The binder, a nanobody, covers a patch of strands and neighbouring loops on a T9SS type A sorting domain-containing protein from Chitinophaga pinensis. Nothing here is measured: structures and binding outcomes alike are computed.

Target sequence: MGKDAHTMGKNILLYPNPAQSSIRFQFSAQQARMSIFDAVGRQVVPASVIYAGQAIDISQLPTGVYLIQLDINGKKTVKHLLKTAE

Starting binder: EVQLVESGGGLVRAGGSLRLSCAASLRTSSISTRILGWFRQDPGKEREFVAAIASRSDSSSYPDSVKGRFTISKDNARNAVYLQMNNLKPEDTAVYYCAVIGSNGDLDGSSMYWGQGTQVTVSS

The two are predicted to dock like this:
Amino acid sequence: MGKDAHTMGKNILLYPNPAQSSIRFQFSAQQARMSIFDAVGRQVVPASVIYAGQAIDISQLPTGVYLIQLDINGKKTVKHLLKTAE
Amino acid sequence: EVQLVESGGGLVRAGGSLRLSCAASLRTSSISTRILGWFRQDPGKEREFVAAIASRSDSSSYPDSVKGRFTISKDNARNAVYLQMNNLKPEDTAVYYCAVIGSNGDLDGSSMYWGQGTQVTVSS
């Protein structure tokens, strides 16, 4: 397959959404650098490396809306998360 | 591309109720696939999360400070979102903002839209 596949975030899935205690990402690269920001742009989880299908613990985040930035090979994508209570 | 107009604010006594409305004007899309929210801001402070609903699942989320008193709802046909506020307290006094947020996987990073705000004042 050539390099003409879309890189605009359509092949990146965040699930579940809404989420209560954990999330995962589906993407085709081996890894991504993930950062989490609150709705007003304040970083609440520092950048770290994650892998496709990895369970990511969000149980400590308050309920609310979050912006999750993924950096995959220098390309940045943002997904929105609704964190709910159990 | 998205315009949001809040209404329904005003002055109310503590213990009273208000219902806020937000009309979304969307040229090419519907709120039915979006996360919708309400935020509020005191003068000199940062905006605070108040309520959100995922339109596809009708799952809603509230901070402890308003849980049990405030209810978010939506009307997909009217492209509207509402906030029912009951048992209002003086600390609920703020400008309330409607927000429309992209769904999972649909957007490039810049898809949180805000209204102009509506003032809610709760007198003791």

Numbering runs sequentially along each chain, not by an antibody scheme. Residues belong to the binder unless marked as the target's, and CDR1 to CDR3 are its variable loops. Each candidate is made from and compared with the parent, the best design so far. Mutations carry forward only when a candidate becomes the parent.

## Position 107

L107 in CDR3 grazes target V78. Does L to T at position 107 help, hurt or make no difference?

Result: No predicted difference. T107 has no steady contact. The binder shifts, gaining a hydrogen bond to target H80 and losing one to target K83, a trade that may even out.

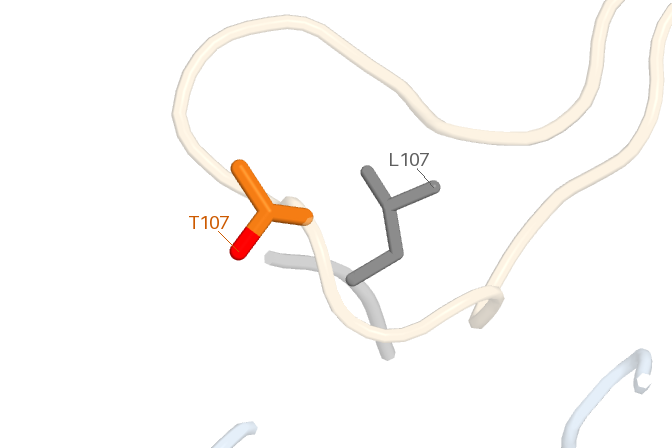
L to T at position 107, with the old side chain gray and the new orange; target residues, blue elsewhere, are too distant to draw. Throughout, dashed lines are the polar contacts of just the one model drawn; the text counts only contacts that most of the models share.

## Positions 61, 104 and 106

S61 in CDR2 rests against target L82 and T84 and hydrogen-bonds to target K83's backbone. In CDR3, N104 contacts target N17 and D106 brushes target K79. Is binding tighter or weaker with S to Y at position 61, N to I at position 104 and D to Q at position 106?

Result: Weaker, as modelled, with no reliable binding arrangement. Tyrosine may crowd serine's site, though no mutation is isolated.

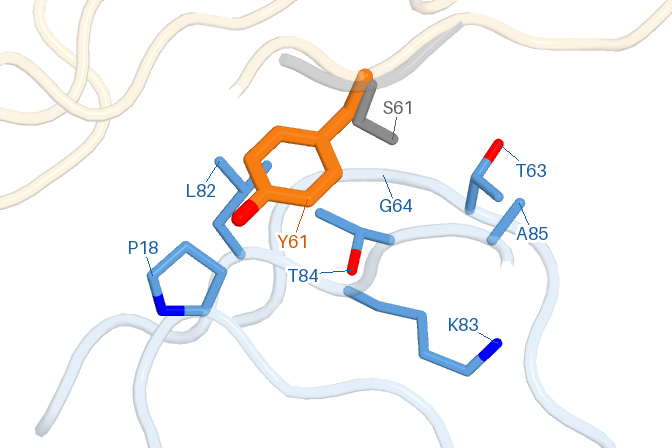
S to Y at position 61, overlaid near target L82, K83 and T84.

## Positions 57, 102 and 104

S57 in CDR2 skims target P18; in CDR3, G102 skims target H80 and N104 meets target N17. How does affinity respond to S to L at position 57, G to Q at position 102 and N to Q at position 104?

Result: Predicted affinity falls. The binder's placement is uncertain, so contacts cannot explain why.

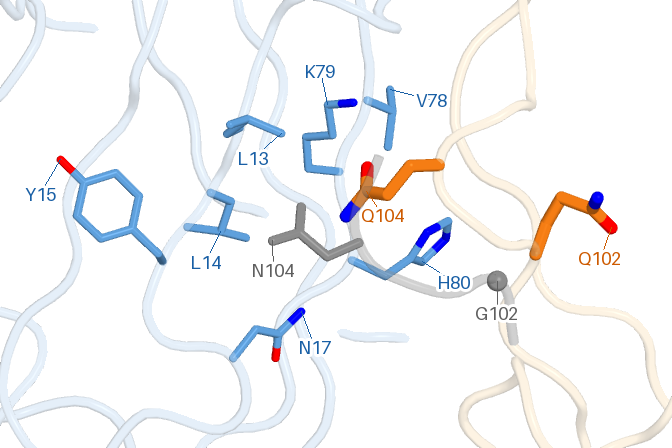
G to Q at position 102 and N to Q at position 104, overlaid near target N17 and H80.

## Positions 59 and 109

S59 in CDR2 leans on target P18, and G109 in CDR3 grazes target V78. Do S to N at position 59 and G to L at position 109 make a better binder?

Result: No, a worse one is predicted, without a dependable pose. Either larger residue might fit poorly.

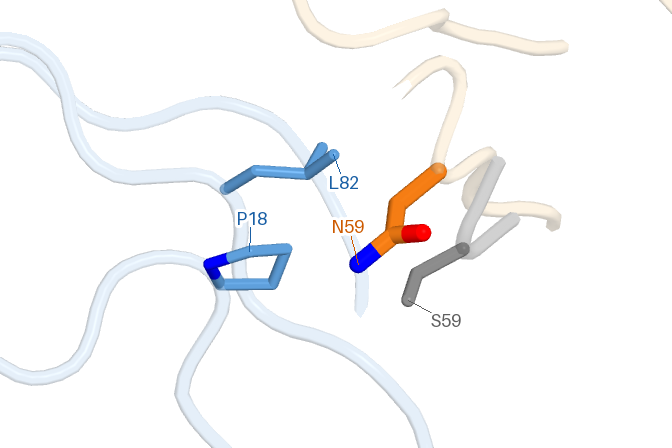
S to N at position 59, beside target P18 and L82.

## Positions 57 and 61

S57 brushes target P18, while S61 nestles against target L82, K83 and T84. Where does a candidate with S to D at position 57 and S to Y at position 61 rank?

Result: Below the parent in predicted binding. Both Y61 candidates lack a reliable pose, which casts suspicion on tyrosine.

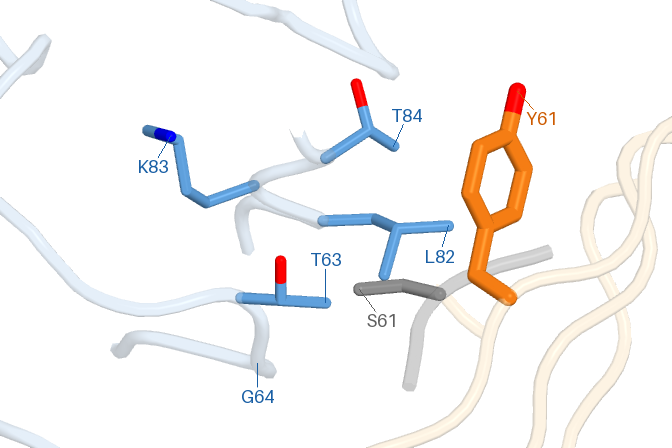
S to Y at position 61, among target T63, L82 and T84.

## Positions 109 and 112

In CDR3, G109 skims target V78 and M112 contacts target A39. Is there any binding penalty from G to S at position 109 and M to I at position 112?

Result: None; a gain is predicted, and this becomes the parent. The S109 backbone hydrogen-bonds to target H80, I112 touches target A39 and L67, and S110 settles against target V78. Either mutation may seat CDR3 better.

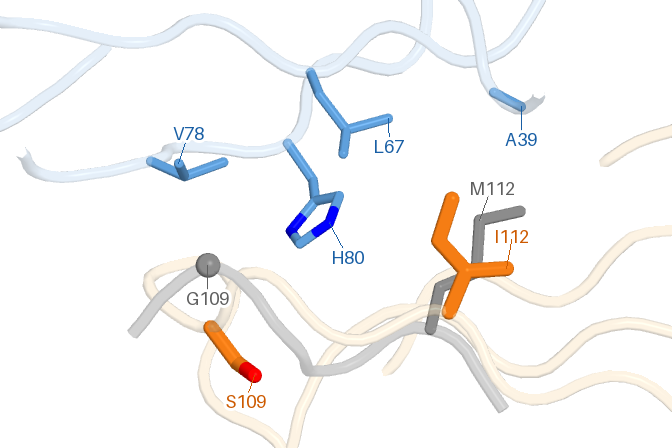
G to S at position 109 and M to I at position 112, with target A39, L67, V78 and H80.

## Positions 59 and 60

In CDR2, S59 now only grazes target P18 and L82, and S60 grazes target T84. Do S to A at position 59 and S to T at position 60 help, hurt or neither?

Result: Neither, by prediction. A59 rests on target P18 while T60 stays marginal, apparently changing too little to matter.

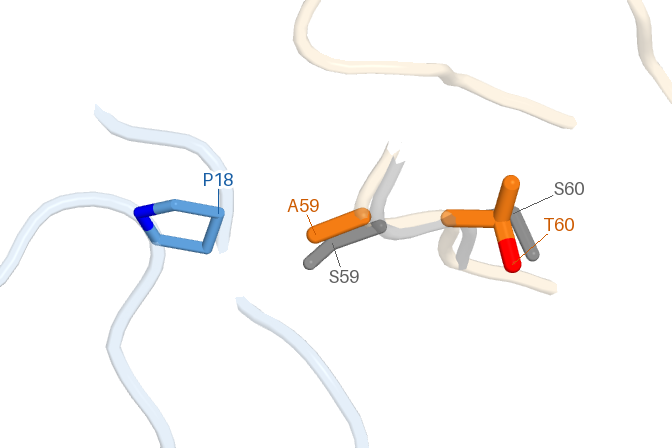
S to A at position 59 and S to T at position 60, with target P18.

## Position 31

I31 in CDR1 makes no lasting target contact. Does I to L at position 31 tighten or loosen binding?

Result: Computed binding is about equal. L31 also makes none, which probably explains the tie, although S110 loses its contact with target V78.

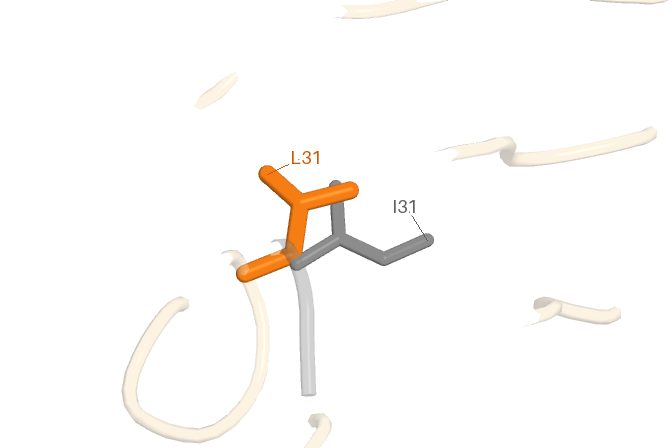
I to L at position 31, with no target residue nearby.

## Positions 54, 59 and 103

In CDR2, A54 contacts target P18 and S59 brushes target P18 and L82; S103 in CDR3 has no steady partner. What happens to affinity with A to L at position 54, S to A at position 59 and S to D at position 103?

Result: Predicted affinity rises sharply, giving a new parent. L54 spans target P18 and L82, while A59 and D103 touch only lightly. R34 gains target H80, I35 gains target V65, and S110 forms a backbone-to-backbone hydrogen bond with target V78. Leucine plausibly buries more nonpolar surface, but its share is not isolated.

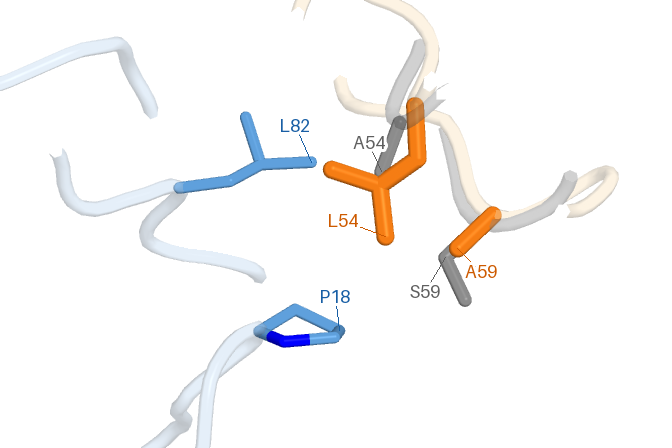
A to L at position 54 and S to A at position 59, beside target P18 and L82.

## Positions 54 and 106

L54 lies against target P18 and L82; D106 has no stable contact. Do L to F at position 54 and D to N at position 106 improve the binder?

Result: No, it is predicted to be far worse. F54 adds target N17, but I35 leaves target H80, and CDR3 loses bonds to target V78 and K79. The bulkier ring may displace neighbouring loops.

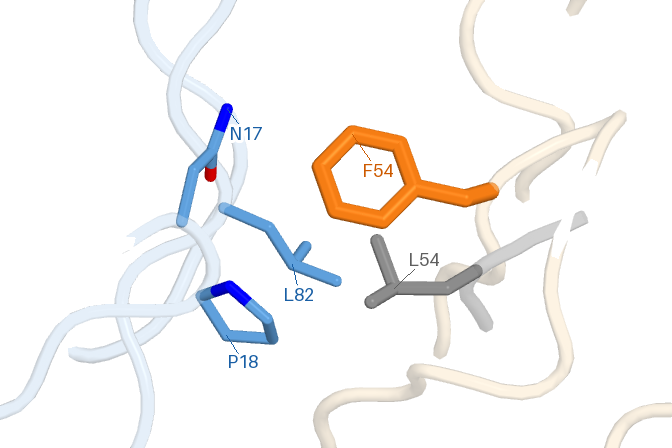
L to F at position 54, with target N17, P18 and L82.

## Positions 52, 61 and 108

A52 in CDR2 skims target V65 and L82, S61 bonds to target K83, and D108 in CDR3 forms a salt bridge with target K79. How does the binder rank with A to E at position 52, S to E at position 61 and D to F at position 108?

Result: Far below the parent in modelled binding, with no trustworthy pose. Placing charges near nonpolar residues and removing the salt bridge could both contribute.

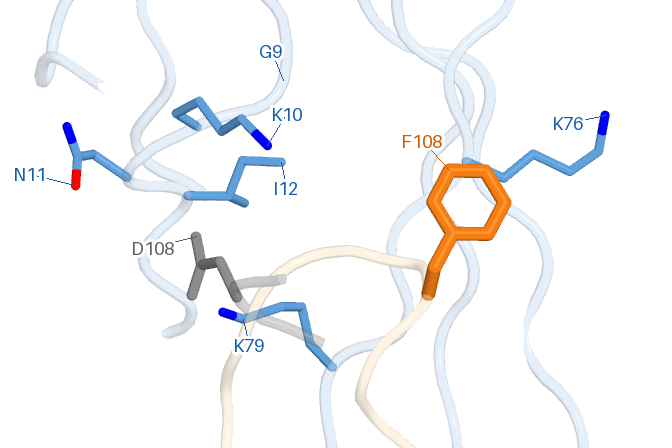
D to F at position 108, overlaid near target K10 and K79.

## Position 110

S110 in CDR3 lies along target V78, K79 and H80, hydrogen-bonding with the first and last. Does S to D at position 110 carry any penalty?

Result: Yes, a large predicted one. D110 holds no steady contact, the binder shifts, and D108 loses its salt bridge. This snug site probably cannot accommodate a larger, charged group.

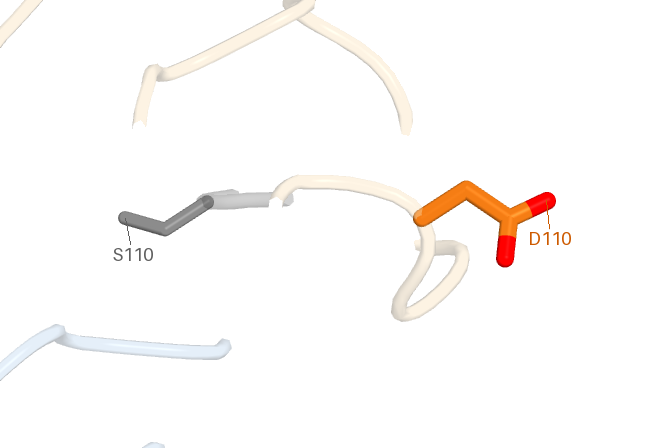
S to D at position 110, with no target residue in range.

## Positions 34, 35 and 110

In CDR1, R34 contacts target H80, and I35 contacts target V65, H80 and L82. S110 lines target V78 to H80. Are R to Y at position 34, I to F at position 35 and S to Y at position 110 helpful, harmful or neutral?

Result: Very harmful to predicted binding. Y34 loses contact, F35 keeps only target V65, and Y110 moves to target L67. The rings may be too bulky.

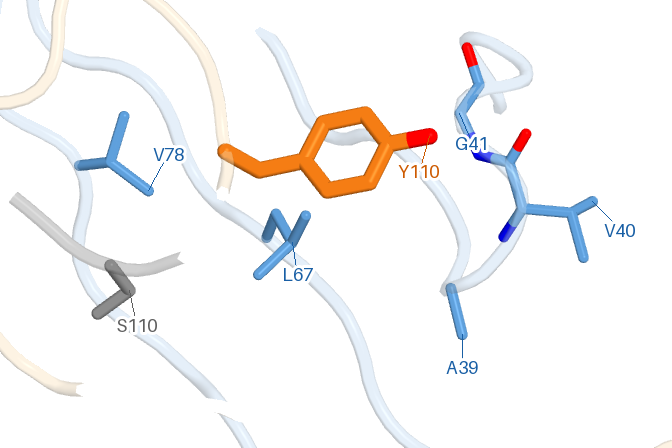
S to Y at position 110, with target A39, L67 and V78.

## Position 110 again

S110 hydrogen-bonds with target V78 and H80. Is binding stronger or weaker after S to N at position 110?

Result: Weaker, by prediction. N110 disengages, and S109 loses its bond to target V78. Asparagine is neutral, suggesting that size matters here as well as charge.

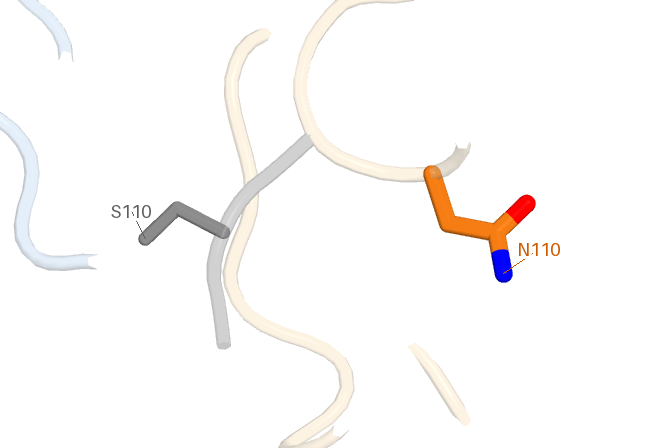
S to N at position 110, with no target residue close by.

## Position 112

I112 sits against target A39 and L67. How does I to V at position 112 change affinity?

Result: Predicted affinity holds steady. V112 keeps target L67, and framework W114 gains target V40. The D108 salt bridge, the S109 hydrogen bond and L54's contact with target P18 disappear, so contacts explain the tie poorly.

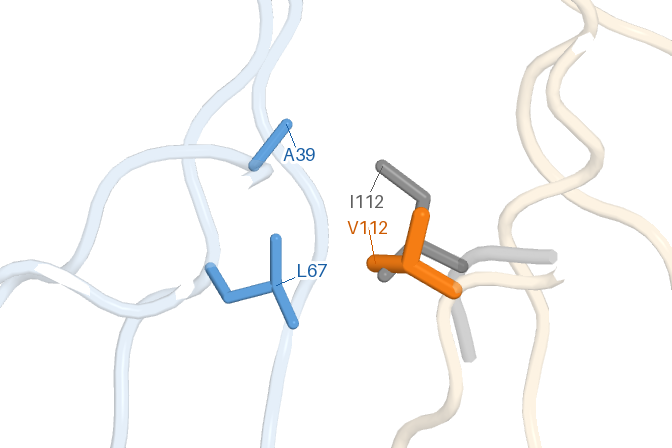
I to V at position 112, beside target A39 and L67.

## Positions 54, 103 and 108

L54 covers target P18 and L82, D103 grazes target H80, and D108 pairs with target K79. Do L to F at position 54, D to S at position 103 and D to I at position 108 make a better binder?

Result: No, a worse one, as computed. F54 adds target N17, S103 stays marginal, and I108 finds target F37, L67 and V78. However, S109 and S110 lose hydrogen bonds to target V78, which the new packing may not repay.

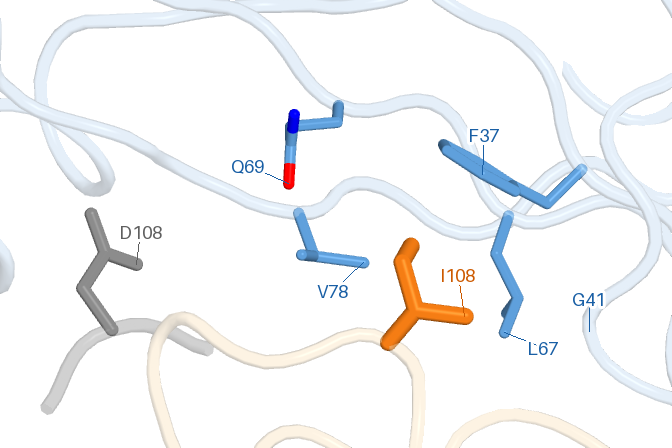
D to I at position 108, with target F37, L67 and V78.

## Positions 61 and 110

S61 bonds to target K83, and S110 to target V78 and H80. Where do S to N at position 61 and S to D at position 110 place the candidate?

Result: Far below the parent in predicted binding, without a credible pose. D110 was very costly alone and could account for this.

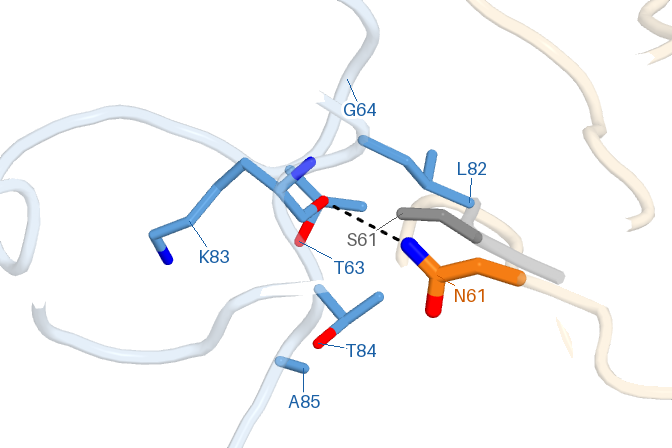
S to N at position 61, near target L82, K83 and T84.

## Positions 103 and 112

D103 brushes target H80, and I112 contacts target A39 and L67. Is there a cost to D to Y at position 103 with I to V at position 112?

Result: Yes, a heavy predicted cost. Y103 finds no steady partner, V112 merely skims target A39, and the D108 salt bridge goes. V112 alone was neutral, implicating tyrosine or the combination.

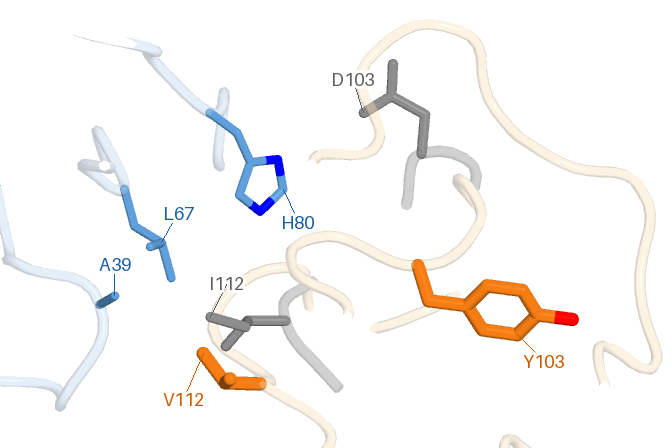
D to Y at position 103 and I to V at position 112, with target A39, L67 and H80.

## Position 101

I101 in CDR3 presses on target V65 and H80. Does I to V at position 101 help, hurt or neither?

Result: It helps predicted binding, and this becomes the parent. V101 keeps only target H80. D108 gains contact with target K10 and a backbone hydrogen bond to target T77, while I35 and S110 shed some contacts. The smaller side chain may let CDR3 settle differently.

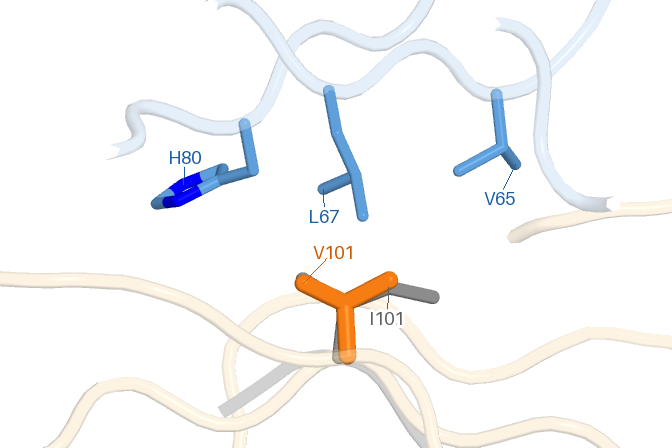
I to V at position 101, with target V65, L67 and H80.

## What does this target want?

The last parent is the best design, predicted to bind far better than the start. It carries L54, A59, V101, D103, S109 and I112.

Final sequence: EVQLVESGGGLVRAGGSLRLSCAASLRTSSISTRILGWFRQDPGKEREFVAAILSRSDASSYPDSVKGRFTISKDNARNAVYLQMNNLKPEDTAVYYCAVVGDNGDLDSSSIYWGQGTQVTVSS

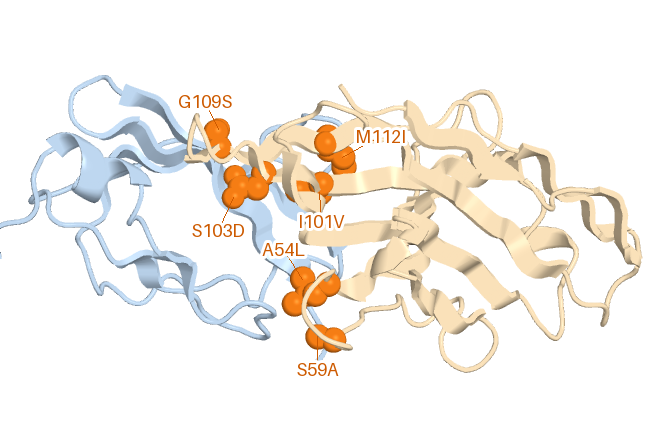
The final complex, with the target pale blue, the binder pale orange and the mutated side chains as orange spheres.

The predictions favor small polar CDR3 residues along the target strand from T77 to H80. Serine at 110 has the clearest support, with S109 hydrogen-bonding beside it. Aspartate at 108 complements target K79, although that salt bridge can lapse without a predicted penalty.

They also favor moderately sized aliphatic side chains: L54 against target L82, I35 against target V65 and H80, valine over isoleucine at 101, and isoleucine or valine at 112 beside target L67. Small S61 bonds to target K83's backbone. The unmutated framework completes the interface, with F39, F49 and W114 providing packing and E46 pairing with target R42.

The predictions argue against larger or charged residues at 110. Less certainly, because these mutations came with others, they disfavor enlarging 61, aromatic rings at 34, 35, 54 or 103, and nonpolar replacements at 108.